The target is aldoketomutase from a Porticoccaceae bacterium.

Target sequence, possibly a single domain of the protein: MSTYLTATGIAVSDLDASTNFYKEILGMVVHRTITLDIMVENILGFDGVRGTAILLMQYHDKRNCKDLPTKLVFNVPDVRSIIETARAANVDIYKEAAEYESMGGSIIGLIKDPDGYLIELMQKPAKK

Starting nanobody, numbered sequentially along its chain: QVQLVESGGGLVQPGGSLRLSCAASGSTFIFDIMGWYRQAPGEQRESVASMLKSGTANYADSVKGRFTISRDNAKNTVALQMNSLKPEDTAVYYCHAIVWRDGLPVFYWGQGTQVTVSS

The predicted pose of the binder on its target:
Amino acid sequence: MSTYLTATGIAVSDLDASTNFYKEILGMVVHRTITLDIMVENILGFDGVRGTAILLMQYHDKRNCKDLPTKLVFNVPDVRSIIETARAANVDIYKEAAEYESMGGSIIGLIKDPDGYLIELMQKPAKK
Amino acid sequence: QVQLVESGGGLVQPGGSLRLSCAASGSTFIFDIMGWYRQAPGEQRESVASMLKSGTANYADSVKGRFTISRDNAKNTVALQMNSLKPEDTAVYYCHAIVWRDGLPVFYWGQGTQVTVSS
């Protein structure tokens, strides 16, 4: 057995609002809800796909979650279609989808979640 | 075949109200996102209001407090109540809907309905 990263957590101001964002804008699913003494957290991932989970954590006591300097990076099959989904939902489009030679021709776009966390969407270049 | 059909557009004076409606047909599923775009002549299309299947609503800054989106998941309908209309709200308004299928968003669009706000 080797060590690997199972999940990363981000603090959110409104668990239901953030959960709905990741479900409806990024197509994620809730795997489990855990209630602890200090917080409630939802564990989110993608159905049928291996990968690191996100923990959306709402602390019982008030925490400043706004515009914290944290970035999530998703490898996605179609950055442009997810950017258009976000646009349709009036999500903050931080950077429009564009191709980057410095990243091997990857397509990259950035959006913000409900608390202002940066979300980078990356699409590997097509083979050929 | 999925179709989105808008209704309720028209001519109205500044400060007036209109209610847009959109009905989806040919769908056996509930859309993940339904909402409204608008496009004025010579401008880019902009998302005005959206509502997630869960009921969460989002609005463009230019319409917050004046427009209210609602949807009925059982009837596959979405509506936009537009109050305190201004000349800058003049545009073609498009109903749209999105459903996640096989890990990708699938987009549907209505044909549009004209809203004109003029003295």

Nothing here was tested at the bench: the structures and all effects on binding are a model's predictions.

## Ile98Val

The first mutant carried Ile98Val in the nanobody's CDR3, and it was predicted to improve binding greatly. Isoleucine had rested against Thr85 in a target helix, whereas valine, one carbon shorter, only grazed Thr85 and Ala88. Elsewhere, the binder's Ser50 gained a backbone hydrogen bond to the target's Asn90, while its Ser47 lost a hydrogen bond to Ala88 and His96 lost contact with that same alanine. The smaller side chain may have let the nanobody settle differently, though these exchanges hardly explain so large a gain. This mutant became the template.

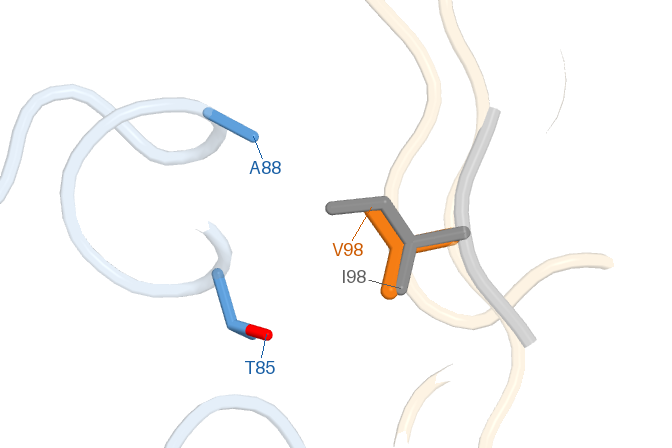
Ile98Val beside the target's Thr85 and Ala88, with the old side chain in gray, the new one in orange and target residues in blue. Here and below, any dashes link polar atoms that lie close in one sampled model; only those that persist from model to model count as bonds in the text.

## Val98Gln

At the same position, Val98Gln brought a large predicted loss. Valine had sat lightly against the target's Thr85 and Ala88, but with glutamine the model could not place the nanobody reliably. A longer, polar side chain may be hard to accommodate beside those methyl groups without a partner for its amide. Val98 stayed.

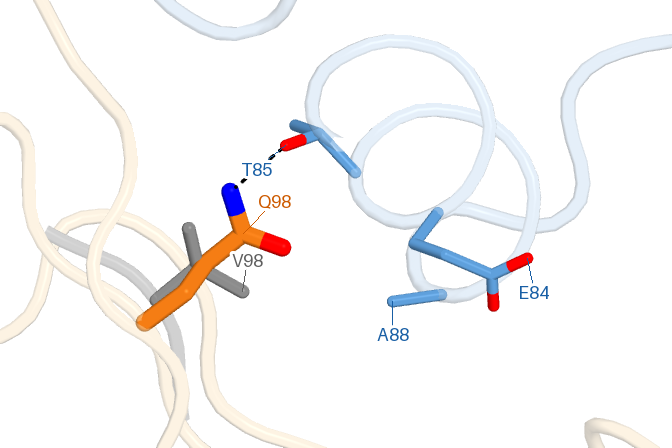
Val98Gln with the target's Glu84, Thr85 and Ala88.

## Phe107His

Phe107His, further along CDR3, was predicted to destabilize the complex severely. The phenyl ring had lain against Ser81 and Glu84 of the target helix, and the mutant had no trustworthy docked structure to compare. Histidine keeps a flat ring but is smaller and more polar, which suggests that this spot favors a broad nonpolar face. The template kept Phe107.

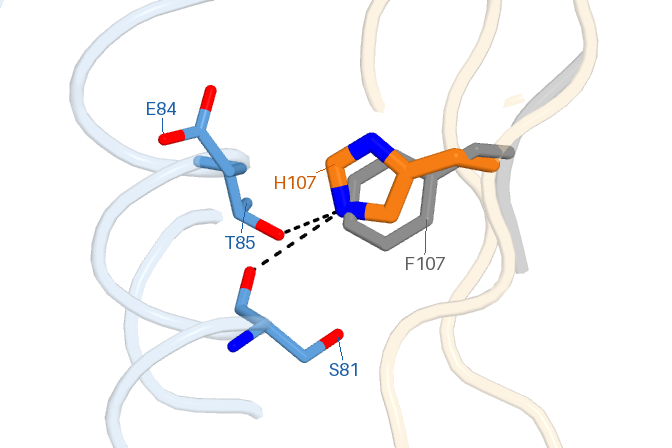
Phe107His with the target's Ser81, Glu84 and Thr85.

## Leu52Tyr

With Leu52Tyr in CDR2, the modelled interaction got stronger. Leucine had touched Asn20 and Glu24 on the site's other helix. Tyrosine kept those contacts and also reached the target's Phe21 and Ile25, so the gain plausibly came from its ring covering more hydrophobic surface. The binder's Ser47 and His96 regained their contacts with Ala88, although Ile33 lost touch with Ala89, Phe107 with Ser81, and Ser50 gave up its backbone hydrogen bond to Asn90. Tyr52 joined Val98 in the template.

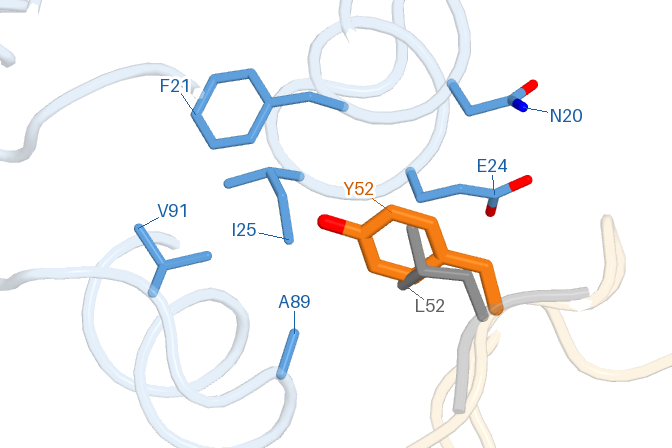
Leu52Tyr among the target's Asn20, Phe21, Glu24, Ile25, Ala89 and Val91.

## Ile33Val and Pro105Asp

Combining Ile33Val in CDR1 with Pro105Asp in CDR3 was predicted to impair binding badly. In the template, Ile33 had skimmed both target helices, while Pro105 sat against Ser81 and Ile82. No dependable binding arrangement emerged for the mutant. Aspartate would bring a charge next to the target's hydrophobic Ile82 and remove proline's restraint on the loop, but the two mutations could not be judged separately. Neither was kept.

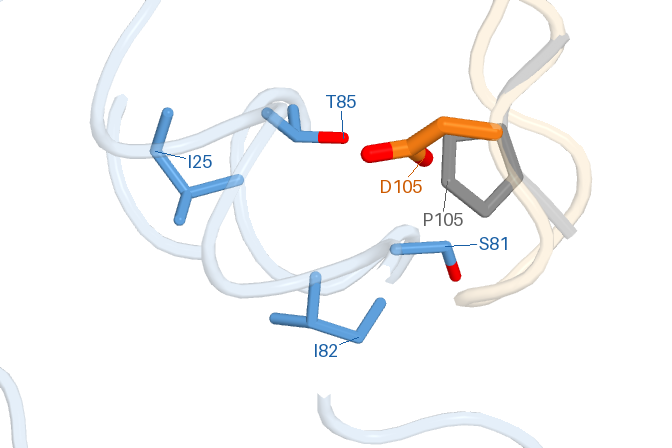
Pro105Asp, with the mutant laid onto the template's pose, near the target's Ile25, Ser81, Ile82 and Thr85.

## Trp100Val

A large predicted loss followed Trp100Val in CDR3. Tryptophan had bridged the two target helices, touching Ile25, Leu26, Gly27 and Ile82 and hydrogen bonding to the backbone of Glu24. Valine, much shorter and with no side-chain donor, made no lasting contact. The binder's Asp32 and Lys53 also came away from Glu24, and Tyr52 from Ile25. New contacts around the target's Ala89 and Asn90 apparently could not compensate, and Trp100 remained.

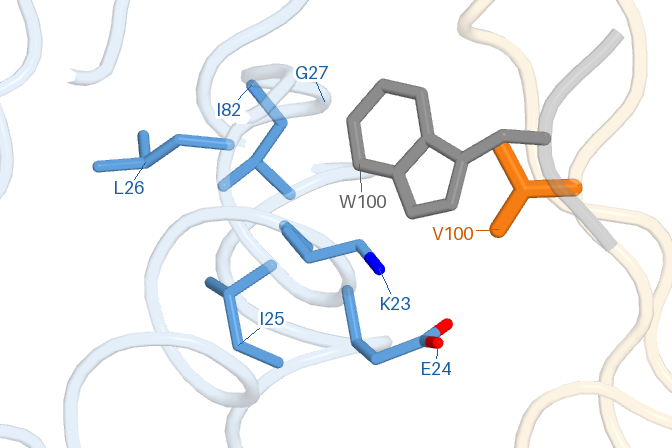
Trp100Val with the target's Lys23, Glu24, Ile25, Leu26, Gly27 and Ile82.

## Asp32Ser

Asp32Ser in CDR1 left predicted binding essentially unchanged. Aspartate had lain against the target's Glu24, putting like charges close together. Serine removed that pairing and hydrogen bonded to the glutamate, while the binder's Tyr52 picked up a contact with Ala89. On paper this looked favorable, but water may already have screened the repulsion and competed with the new bond. The template retained Asp32.

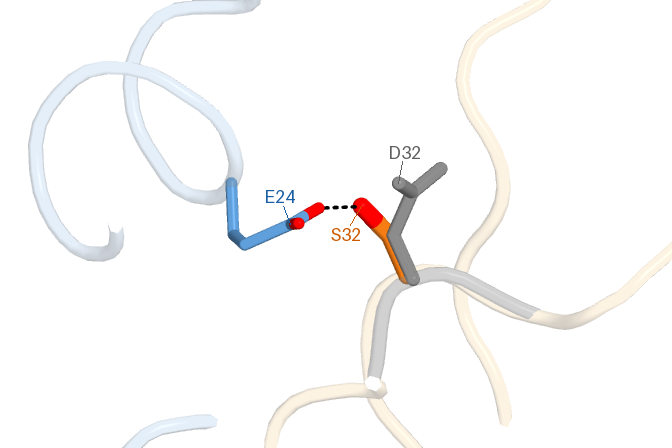
Asp32Ser next to the target's Glu24.

## Trp100Ile

The modelled interaction became far weaker with Trp100Ile. Isoleucine merely brushed the target's Thr85, giving up tryptophan's hydrogen bond to Glu24 and its contacts from Ile25 to Gly27 and with Ile82. As with valine, the binder's Asp32, Lys53 and Tyr52 lost contacts too, despite gains at Ala89 and a hydrogen bond from the binder's Thr56 to Asn20. Hydrophobicity alone seemed insufficient here: the indole's reach, flat shape and NH group probably mattered. Trp100 was kept.

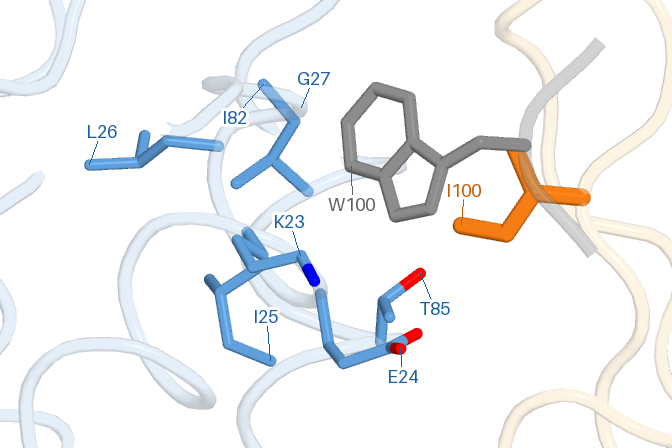
Trp100Ile with the target's Lys23, Glu24, Ile25, Leu26, Gly27, Ile82 and Thr85.

## Val98Ile and Leu104Lys

Val98Ile and Leu104Lys, both in CDR3, were together predicted to stabilize the complex. The restored isoleucine fitted against the target's Thr85, which valine had only grazed. Leu104 had touched the target's Pro77, whereas lysine had no persistent partner and may simply have been comfortable in solvent.

Neither mutation could be credited alone. Valine had been strongly favored at position 98 when the binder still had Leu52, so either that preference depended on its surroundings or Lys104 outweighed a cost of going back. Both mutations entered the template, alongside Tyr52.

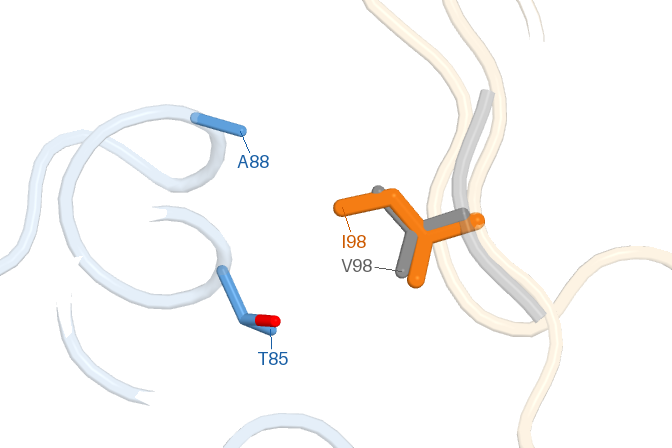
Val98Ile beside the target's Thr85 and Ala88.

## Thr28Asp

Thr28Asp in CDR1 made no appreciable difference to predicted binding. Neither threonine nor aspartate engaged the target consistently, which probably explains why the added charge was tolerated. The binder's Ser50 lost its contact and hydrogen bond with Ala89, with no evident overall cost. The mutation was not carried forward.

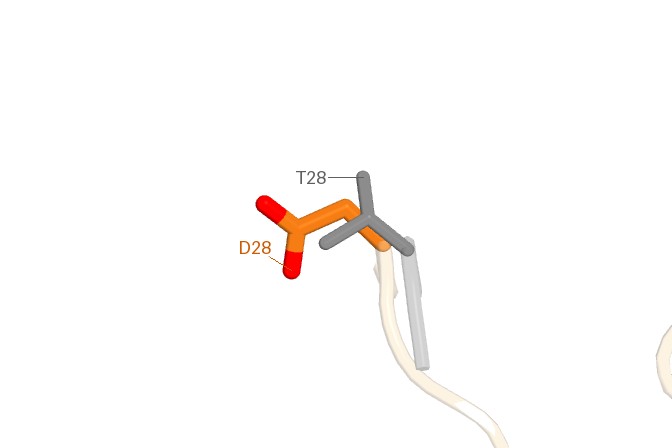
Thr28Asp, with no target residue close enough to be drawn.

## Lys53Phe

In CDR2, Lys53Phe was predicted to impair binding. Lysine had lain against the target's Glu24, but phenylalanine made only glancing contact, and the binder's Ser50 again lost its hold on Ala89. A flexible, positive side chain likely suits this acidic neighbor better than a rigid nonpolar ring, particularly with the binder's Asp32 also close to Glu24. Lys53 stayed in the template.

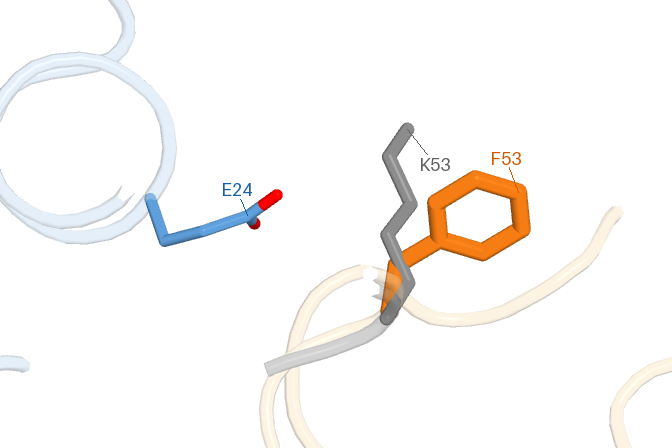
Lys53Phe next to the target's Glu24.

## Asp32Tyr and Tyr52Asn

The mutant pairing Asp32Tyr in CDR1 with Tyr52Asn in CDR2 suffered a large predicted loss. Asp32 had sat against the target's Glu24, and Tyr52 had covered Asn20, Phe21, Glu24 and Ile25. The model found no convincing placement for the new sequence. Removing the ring at 52 could have uncovered the hydrophobic patch, and adding one at 32 could have crowded the helix, but this mutant could not distinguish the two. Both mutations were dropped.

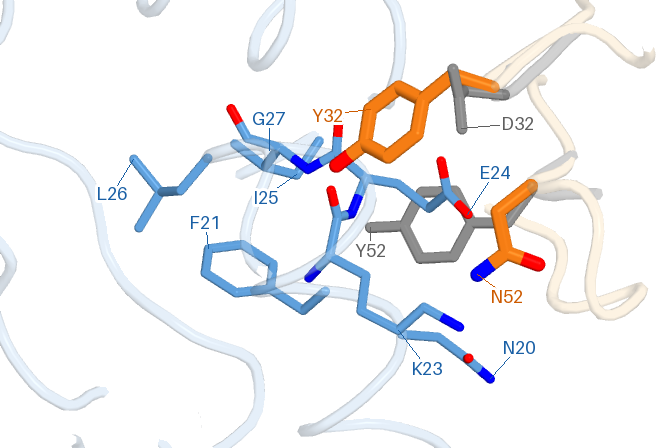
Tyr52Asn and Asp32Tyr, with the mutant laid onto the template's pose, near the target's Asn20, Phe21 and Lys23 through Gly27.

## Pro105Thr

Pro105Thr in CDR3 was predicted to destabilize the complex substantially. Proline had nestled against the target's Ser81 and Ile82. Threonine touched Thr85 instead, and the binder's Tyr52 lost contact with Ile25. Proline's compact nonpolar ring may both fit this spot and hold the loop in shape, an interpretation that also fits the earlier mutant containing Asp105. The template kept its proline.

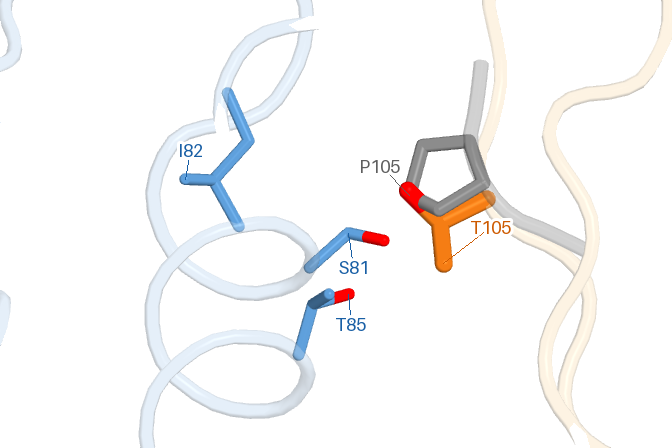
Pro105Thr with the target's Ser81, Ile82 and Thr85.

## Tyr52Leu and Ser54Val

Making Tyr52Leu and Ser54Val together in CDR2 weakened the modelled interaction. Leucine reached only the target's Glu24, leaving Asn20, Phe21 and Ile25 behind. Valine touched Asn20 but could not form serine's hydrogen bond to it. The binder's Ile33 and Lys53 also lost contact with Glu24, and Ser50 lost a hydrogen bond to the backbone of Ala88. The result agreed with the earlier preference for tyrosine over leucine, though Val54's share remained unknown. Neither mutation was adopted.

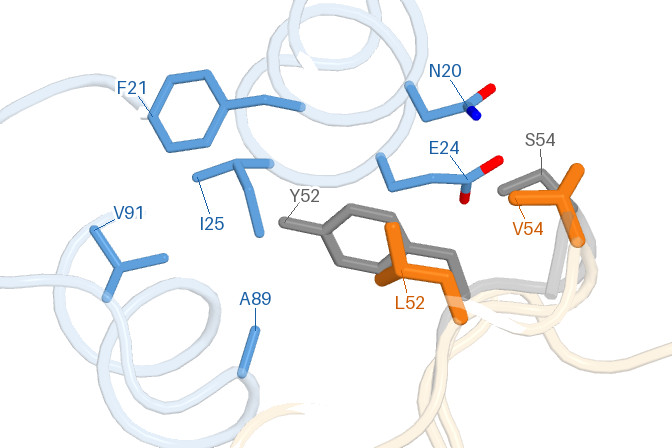
Tyr52Leu and Ser54Val with the target's Asn20, Phe21, Glu24, Ile25, Ala89 and Val91.

## Tyr52Asn

On its own, Tyr52Asn produced a large predicted loss. Asparagine touched and hydrogen bonded to the target's Glu24, but no longer reached Asn20, Phe21 or Ile25. The binder's Asp32 moved away from Glu24, and Ser50 lost its hydrogen bond to Ala88. A new polar bond seemed a poor exchange for the surface the ring had covered. This mutation could therefore have accounted for the loss when it was paired with Asp32Tyr. Tyr52 was retained.

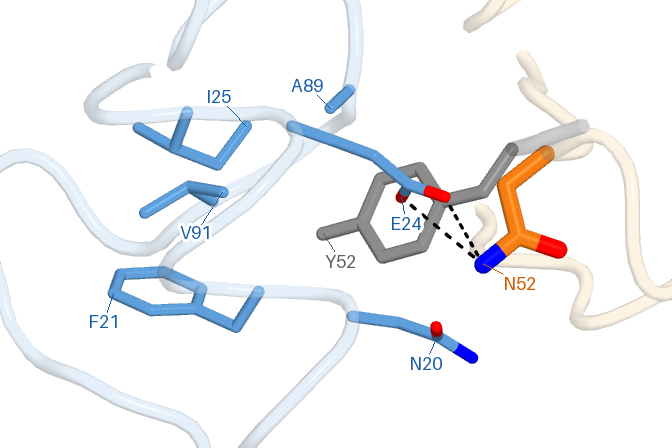
Tyr52Asn among the target's Asn20, Phe21, Glu24, Ile25, Ala89 and Val91.

## The resulting nanobody

The best design overall was the template made by Val98Ile and Leu104Lys. Because position 98 had returned to isoleucine, it differed from the start only by Leu52Tyr and Leu104Lys. It was predicted to bind far better than the starting nanobody, with a confidently modelled interface.

Final sequence: QVQLVESGGGLVQPGGSLRLSCAASGSTFIFDIMGWYRQAPGEQRESVASMYKSGTANYADSVKGRFTISRDNAKNTVALQMNSLKPEDTAVYYCHAIVWRDGKPVFYWGQGTQVTVSS

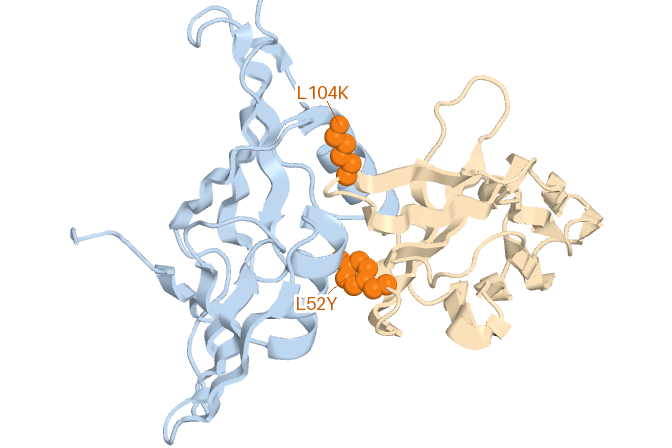
The whole final complex, with the target in pale blue, the binder in pale orange and the changed side chains, Tyr52 and Lys104, as orange spheres.

## What this target wants

The predictions favored large rings against the target's two helices. The binder's Trp100 spanned Ile25, Leu26, Gly27 and Ile82 while hydrogen bonding to the backbone of Glu24. Tyr52 covered Phe21 and Ile25, and Phe107 lay along Glu84 and Thr85. Between the CDR3 aromatics, the model preferred Pro105 against Ser81 and Ile82. Position 98 suited a branched nonpolar residue near Thr85, with the choice of valine or isoleucine possibly depending on the rest of the design.

Around this core, the binder's Lys53 was favored over phenylalanine beside Glu24, and Ser54 hydrogen bonded to Asn20. Its Tyr37, Ser47 and Ser50 supplied hydrogen bonds to the target's Ala88 to Asn90 stretch, though they were never mutated. There was some latitude at binder positions 28 and 32, and lysine was accommodated at 104.

The predictions argued against shrinking the rings at 52 and 100, putting the polar residues tried here at 98, 105 or 107, and trading broad nonpolar contact for an isolated hydrogen bond.